# Minibinder mutations against a Nocardioides acyl-CoA thioesterase

The binder covered a face of the Nocardioides acyl-CoA thioesterase made of β-strands, neighbouring loops and a proline-rich stretch near the N-terminus. The starting design, a 70-residue minibinder, met this surface with its own strands and loops. All structures and outcomes here were computed, and none was measured.

Target sequence: MSASAAPAPPDRSTSTAGWWSTEIQVWWRDFDELGHMTAAAYPAAFEEGVGRFVTERWERPSPAYVTARTSIEYLSEVRRARLPITLHVRPAHIGVTSFVVDLVLSDAGGTRCSAAQTRYVAWDTDRRSSRHLTDDERARLLG

Starting binder sequence: DIDIKFLIRIIAEEVEQGYDFVTTDFEYKGKPYELFADLNNNVVEVSEDGYGYIPVILNLTKEEYLELAR

Folding the sequences together gives this model.
């Protein structure tokens, strides 16, 4: 599978068949007084799910990367009765020091609640700066 | 297709503000593009429509971006 042929950013109709996925734990504080998951909880859910994705793909317990850009569409409310939520992750672009993933968040009934695209930059924690992805890291993100 | 001086000016504006990463959208000849640059690693990539990022080889220091953008 070639990394150079990036698919369209996800939207309301994008199929997630075959994407890597994980269930995301949400907490009581992640809901407002109307019982809706707050907008601030979505980036946290994305970070948790992407952390698992990269950890599994790189086989490394604390992969180091930072967020460079996030674009989020809020498509449908998440209510407590529709838990658990599932995050679907697909690599969209693998660059020299960065990678872009497509994200879709779904509720237990299969409703697509959010679609997002996020760019991460590989990080060298000792130098406190960006670093090159290795060829192995690049291959592993693709699966 | 994109004039290199145009890209240098965009990047220079972000260098002036002290950013290490450039993630910005721009329009060129009526078409939308996305720019990503990692200034500490001399990475510059451009994508039309958010897909198919293409590297642009510039190999400039932050000081050179500012100088050439004048």
């Amino acid at each position: 599978m070639s990394a150079s042929a990036a698919p369209a950013p996800p939207d309301r109709s994008t199929s997630t068949a075959g994407w890597w996925s994980t269930e995301i734990q949400v907490w009581w504080r992640d809901f407002d007084e109307l019982g809706h998951m707050t907008a601030a909880a979505y980036p946290a859910a994305f970070e948790e799910g992407v952390g698992r994705f990269v950890t599994e793909r790189w086989e490394r317990p604390s992969p180091a990367y930072v967020t460079a850009r996030t674009s989020i569409e809020y498509l449908s409310e998440v209510r407590r009765a529709r838990l658990p939520i599932t995050l679907h992750v697909r690599p969209a672009h693998i660059g020299v020091t960065s990678f872009v993933v497509d994200l879709v968040l779904s509720d237990a009934g299969g409703t697509r609640c959010s679609a997002a695209q996020t760019r991460y930059v590989a990080w060298d924690t000792d130098r406190r700066s960006s670093r090159h992805l290795t060829d192995d890291e690049r291959a592993r993100l693709l699966g | 297709d994109i004039d290199i001086k145009f890209l240098i000016r965009i990047i220079a504006e972000e260098v002036e503000q002290g950013y290490d990463f450039v993630t910005t959208d721009f329009e060129y000849k009526g078409k939308p593009y996305e720019l990503f640059a990692d200034l500490n690693n001399n990475v510059v990539e451009v994508s039309e429509d958010g897909y198919g990022y293409i590297p642009v080889i510039l190999n400039l220091t932050k000081e050179e971006y500012l100088e050439l953008a004048r």

Mutations always refer to the binder. Each trial was built on and compared with the baseline, the best design up to that point.

Trial 1. Once Y53G was made, the predicted interaction stayed about level with the baseline, which was kept. Binder loop residue Tyr53 had rested against target His93 and Arg119, whereas glycine only grazed His93. Binder Glu34 gained a salt bridge to Arg119, which may have offset the lost packing.

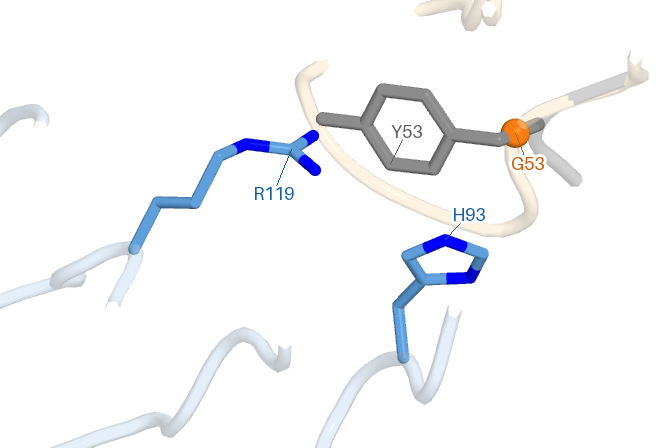
Y53G beside target His93 and Arg119, with the old side chain gray, the new one orange and target residues blue, as in all close-ups. Each close-up shows one of several predicted models, with close polar atoms joined by dashes; some don't hold up in repeat predictions, and the text doesn't count them.

Trial 2. The effect of F36E on predicted target engagement was a large reduction. Phe36, on the binder's second strand, had packed against target Ser98, Arg119 and Val121, and the variant could not be placed reliably. Glutamate might seem a partner for arginine, but the site probably needed a broad nonpolar face more than a charge.

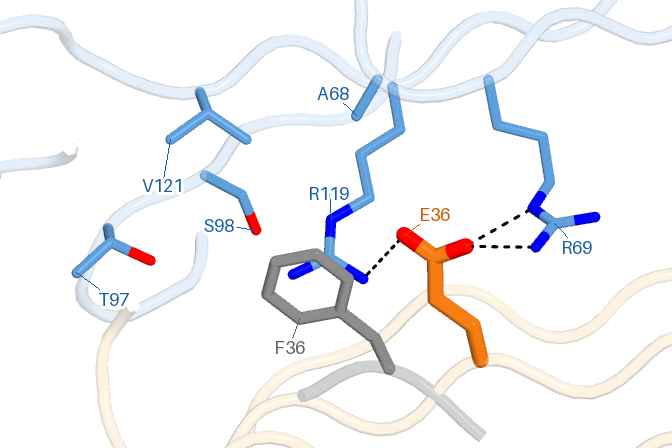
F36E with target Ser98, Arg119 and Val121.

Trial 3. Variant E34D/F36L behaved as a severely compromised binder in the prediction, with no dependable binding mode. Binder Glu34, also on the second strand, had formed a salt bridge with target Arg69. Aspartate has a shorter reach and leucine lacks the flat ring of Phe36, so either could have been responsible.

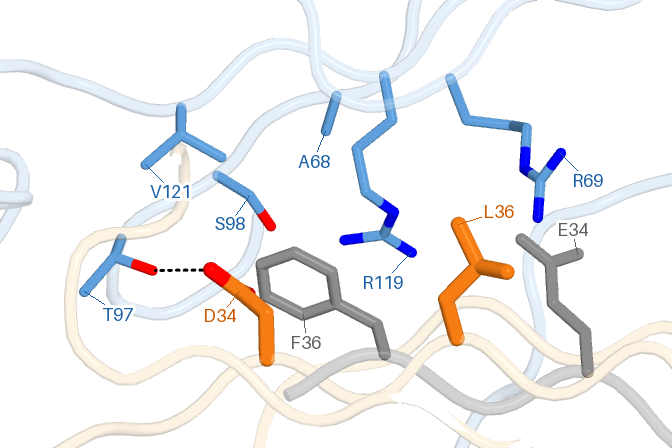
E34D/F36L with target Arg69, Ser98, Arg119 and Val121.

Trial 4. The F21D variant's predicted affinity decreased sharply, and its position on the target became uncertain. Phe21, on the binder's first strand, had lain against target Val66, Val121, Trp123 and Ser130. This largely hydrophobic patch would offer little to compensate a carboxylate for losing its water.

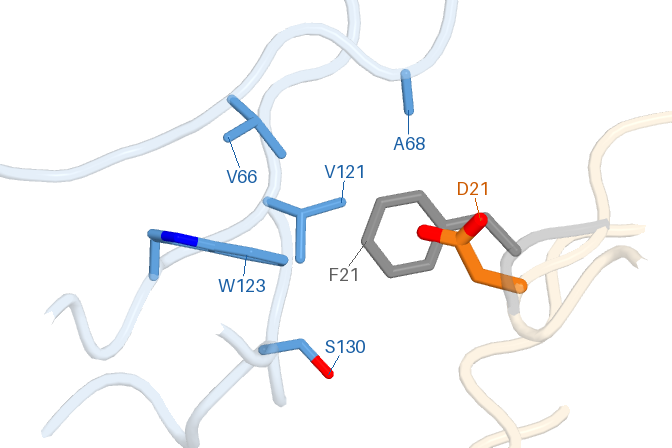
F21D laid onto the earlier design's pose, near target Val66, Val121, Trp123 and Ser130.

Trial 5. Once Y19Q was made, the predicted interaction was strengthened, and the variant became the baseline. Neither tyrosine nor glutamine at this binder loop position touched the target consistently, so its own contacts did not explain the gain.

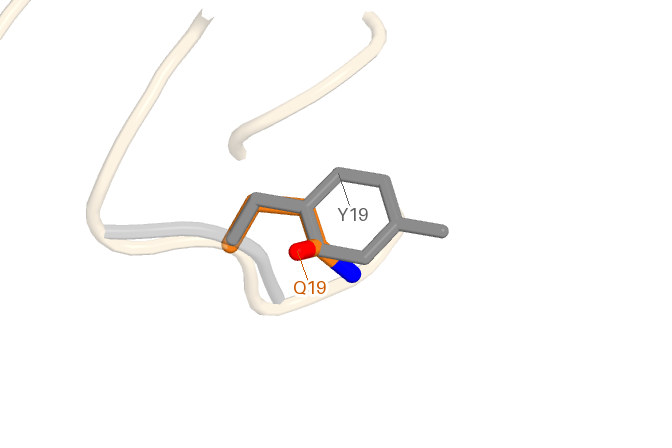
Y19Q, with no target residue close enough to be drawn.

Trial 6. With F36W/D38S, modelled engagement fell far below the baseline, and no convincing complex emerged. Asp38, on the binder's second strand, had hydrogen-bonded to target Thr97 and Ser130. Serine may have been too short to bridge them, or tryptophan too bulky for the Phe36 site.

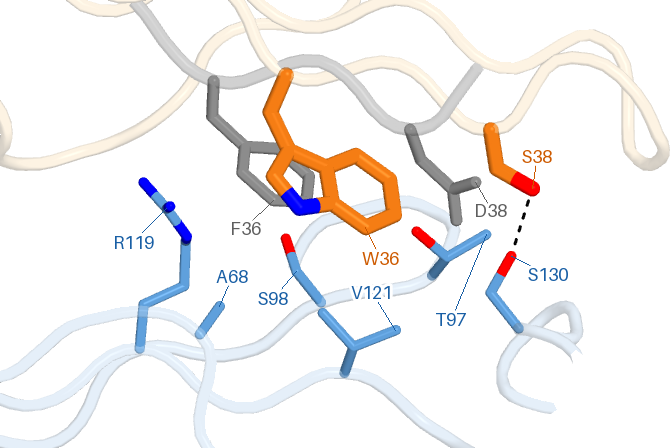
F36W/D38S with target Thr97, Ser98, Arg119, Val121 and Ser130.

Trial 7. Variant D38S/Y51V was predicted to be a much poorer binder and lacked a reliable pose. In the baseline, binder loop residue Tyr51 lay against target Ala6, Pro7, Ala8, Ala92 and Asp102, and hydrogen-bonded to Asp102 and Gln117. Valine has neither its ring nor its hydroxyl, although the simultaneous loss of Asp38 left the cause open.

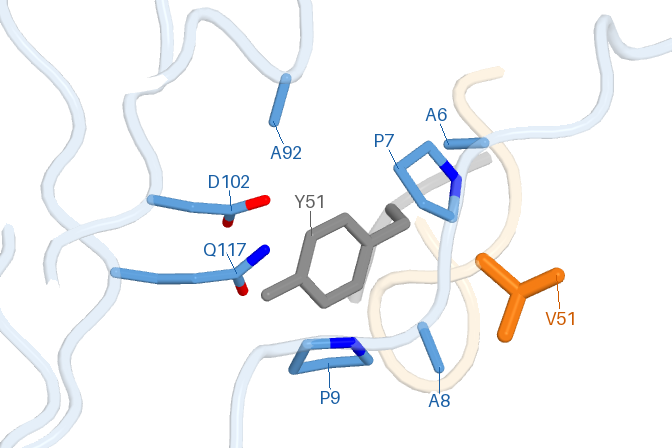
Y51V with target Ala6, Pro7, Ala8, Ala92, Asp102 and Gln117.

Trial 8. The computed affinity of F36S/E45Y dropped steeply, with no settled placement on the target. Glu45, on the binder's third strand, had made a hydrogen bond to target His93 and a salt bridge to Arg119. The pair removed both this charge and the Phe36 ring, each a partner of Arg119, and their effects could not be separated.

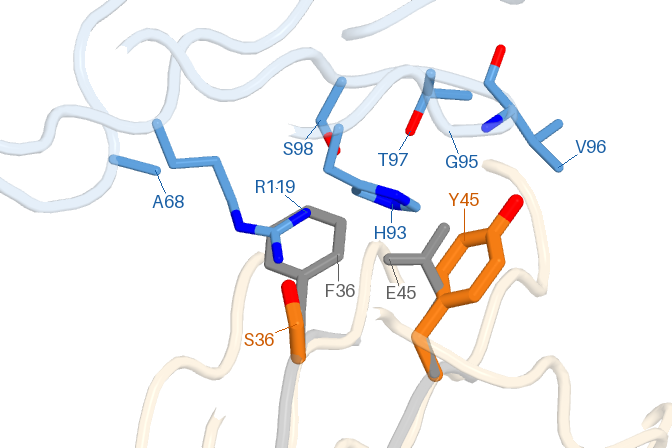
F36S/E45Y laid onto the earlier design's pose, near target His93, Ser98 and Arg119.

Trial 9. Once Y53W was made, the modelled interaction grew stronger, and the mutation joined Y19Q in the baseline. Binder Tyr53 had packed against target His93 and Arg119 and, by this stage, also hydrogen-bonded to Arg119. Tryptophan kept the packing without the bond. Its larger ring may have covered these flat side chains better, though the glycine result showed that a ring was not essential.

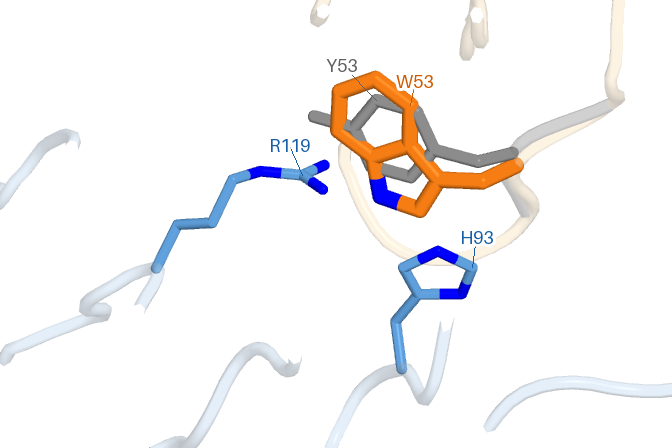
Y53W with target His93 and Arg119.

Trial 10. F21M/V43Y greatly reduced predicted engagement and left the binding mode unresolved. Binder Phe21 had contacted target Val66, Val121 and Ser130, while Val43, on the binder's third strand, sat against target Val96. Flexible methionine may have filled the first site poorly, or tyrosine may have crowded the second.

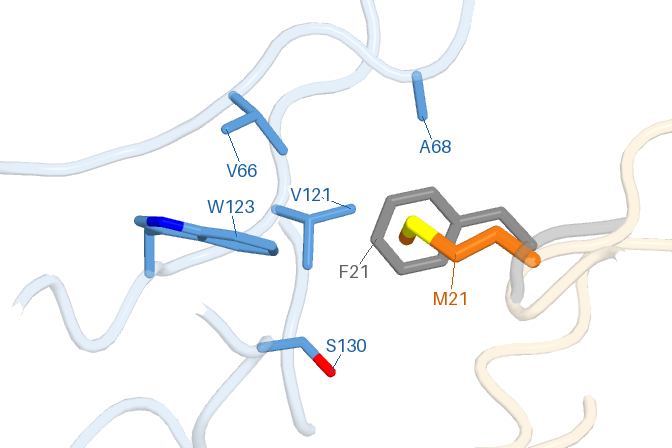
F21M laid onto the earlier design's pose, near target Val66, Val121 and Ser130.

Trial 11. Variant F36E, now on the baseline carrying Y19Q/Y53W, behaved as a badly compromised binder in the model. As in trial 2, replacing the ring that lay on target Ser98, Arg119 and Val121 left no trustworthy pose. The gains elsewhere did not make up for it.

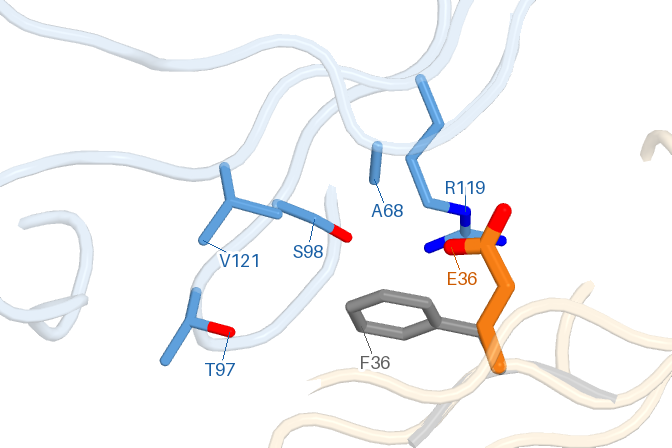
F36E laid onto the earlier design's pose, near target Ser98, Arg119 and Val121.

Trial 12. The Y51F variant's expected affinity decreased greatly, and it could not be docked with confidence. Binder Tyr51 had nestled against target Pro7 through Pro10, Ala92 and Asp102. Phenylalanine kept the ring and lacked only the hydroxyl, which suggested that the hydrogen bonds to target Asp102 and Gln117 were what secured this loop.

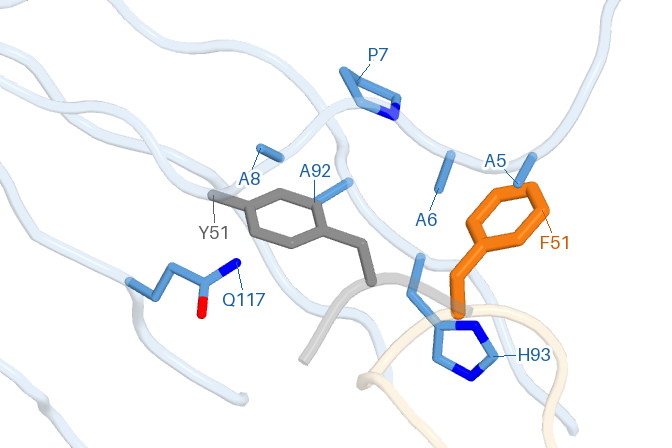
Y51F with target Pro7, Ala8, Ala92 and Gln117.

Trial 13. Once F21L/E45Y was made, the predicted interaction was badly undermined, and no reliable arrangement remained. Leucine offered a hydrophobic but smaller surface to target Val66 and Val121, and tyrosine could not reproduce the salt bridge from binder Glu45 to target Arg119. Either loss might have been enough.

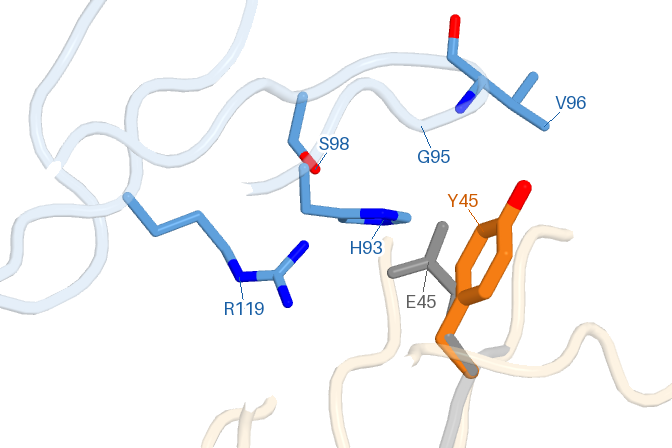
E45Y laid onto the earlier design's pose, near target His93 and Arg119.

Trial 14. The effect of F36Y/W53G on computed engagement was a large reduction, with the pose left in doubt. Both original binder rings had leaned on target Arg119. Since glycine at 53 had been tolerated earlier, a poorly accommodated hydroxyl at 36 was the likelier cause, but F36Y was not tested alone.

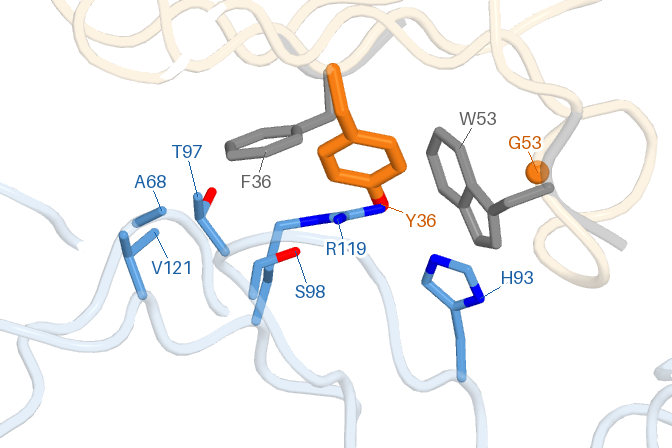
F36Y/W53G laid onto the earlier design's pose, near target His93, Ser98, Arg119 and Val121.

Trial 15. Variant N41L/E45R was modelled as a far weaker binder with no clear placement. Binder loop residue Asn41 had touched target Thr97 and hydrogen-bonded to Ser130, including its backbone, which a leucine side chain cannot do. Arginine at 45 also set a positive charge where target Arg119 had paired with a negative one. Both plausibly contributed.

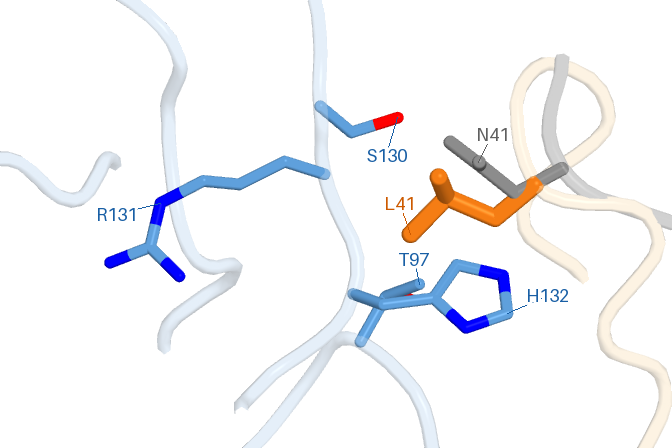
N41L laid onto the earlier design's pose, near target Thr97, Ser130 and His132.

Trial 16. The G52N/P55E variant's predicted affinity increased, and both mutations entered the baseline. Neither binder loop position had made steady contact before. Afterwards, Asn52 brushed target Ala6 and Glu55 brushed target Val96. Such faint contacts hardly explained the gain, which may have come from altered loop geometry and could not be assigned to either mutation.

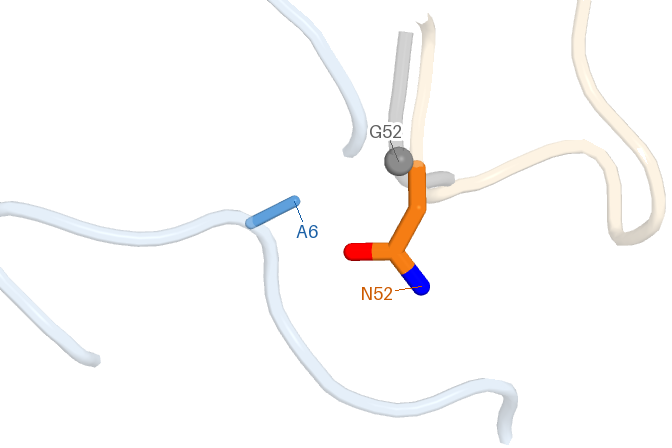
G52N with target Ala6.

Trial 17. Once Q17K/G50N was made, the predicted interaction was essentially preserved, and the baseline stayed as it was. Position 17, in the binder's first helix, had no lasting target contact with either residue. Loop position 50 only skimmed target Gln117, whether glycine or asparagine.

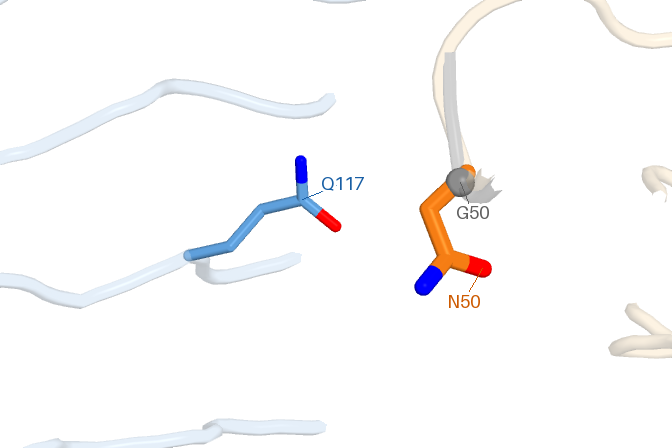
G50N with target Gln117.

Trial 18. D38E/E45Y strongly reduced modelled engagement, although the complex could still be interpreted. Binder Glu38 kept the hydrogen bond to target Ser130 but lost the one to Thr97. Tyr45 packed against target His93 and Gly95 and bonded to the Val96 backbone, giving up the His93 hydrogen bond and Arg119 salt bridge. Binder Asp20 and Phe21 gained packing on target Trp123, while Tyr51 lost its bond to target Asp102. The new contacts apparently could not replace the original polar network.

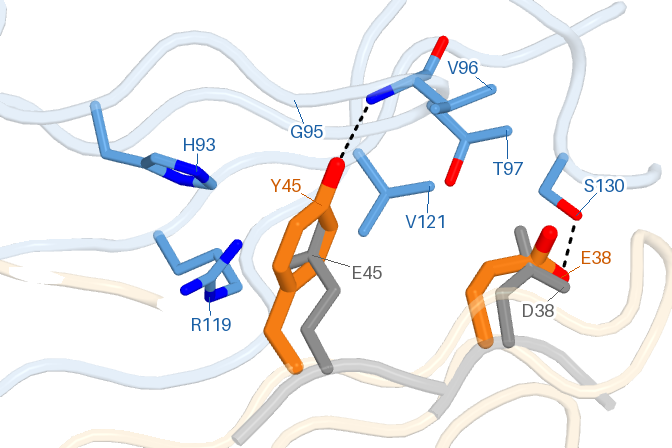
D38E/E45Y with target His93, Gly95, Val96, Thr97, Arg119 and Ser130.

Trial 19. Variant I10L/W53Y was predicted to bind about as well as the baseline, which was retained. Binder helix position 10 made no steady target contact before or after. Tyr53 packed against target His93 and Arg119 and regained its hydrogen bond to Arg119. Tryptophan's earlier advantage thus seemed to depend on context, unless I10L masked a loss.

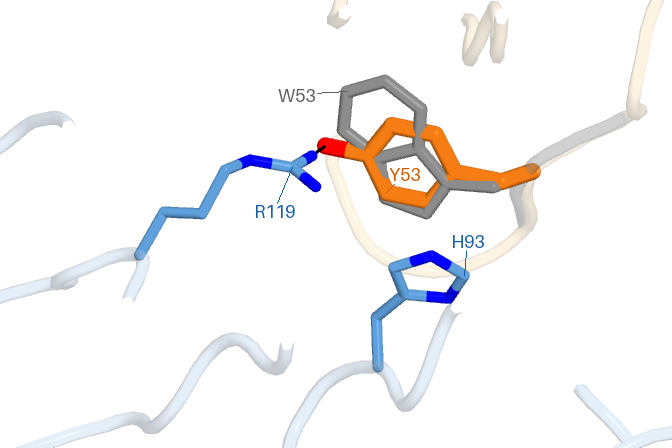
W53Y with target His93 and Arg119.

The best design overall came from trial 16 and carried Y19Q/G52N/Y53W/P55E. It had a confidently modelled interface and was predicted to bind far better than the starting design.

Final binder sequence: DIDIKFLIRIIAEEVEQGQDFVTTDFEYKGKPYELFADLNNNVVEVSEDGYNWIEVILNLTKEEYLELAR

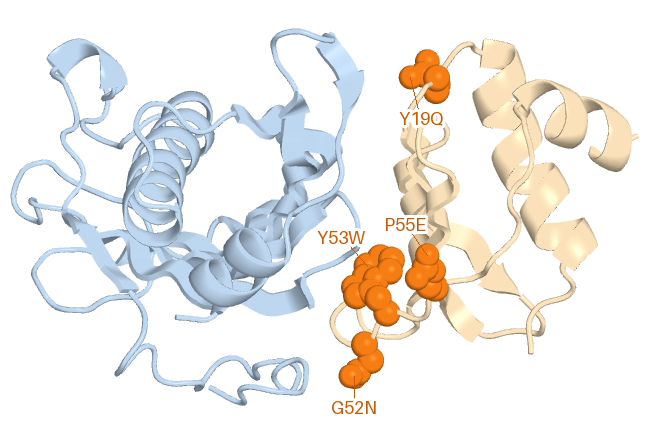
The final complex, with the target pale blue, the binder pale orange and side chains that differ from the start as orange spheres.

For this target, the predictions favored phenylalanine at binder position 21, over target Val66 and Val121, and at 36, over Ser98, Arg119 and Val121. They also favored tyrosine at 51, with its ring against the target's N-terminal prolines and its hydroxyl available to Asp102 and Gln117. Single mutations supported avoiding acidic residues at 21 and 36 and loss of the hydroxyl at 51.

Around these rings, the favored designs kept binder Asp38 and Asn41 for hydrogen bonds at target Thr97 and Ser130, Glu45 for His93 and Arg119, and compact Val43 against Val96. Replacements there fared badly, though always alongside another mutation. Binder Asp25 paired with target Arg69 in both the starting and final designs but was never varied. The predicted gains all came from loop mutations: tryptophan at the tolerant position 53, over target His93 and Arg119, and polar residues at 19 and, jointly, 52 and 55, whose benefit the contacts left unexplained.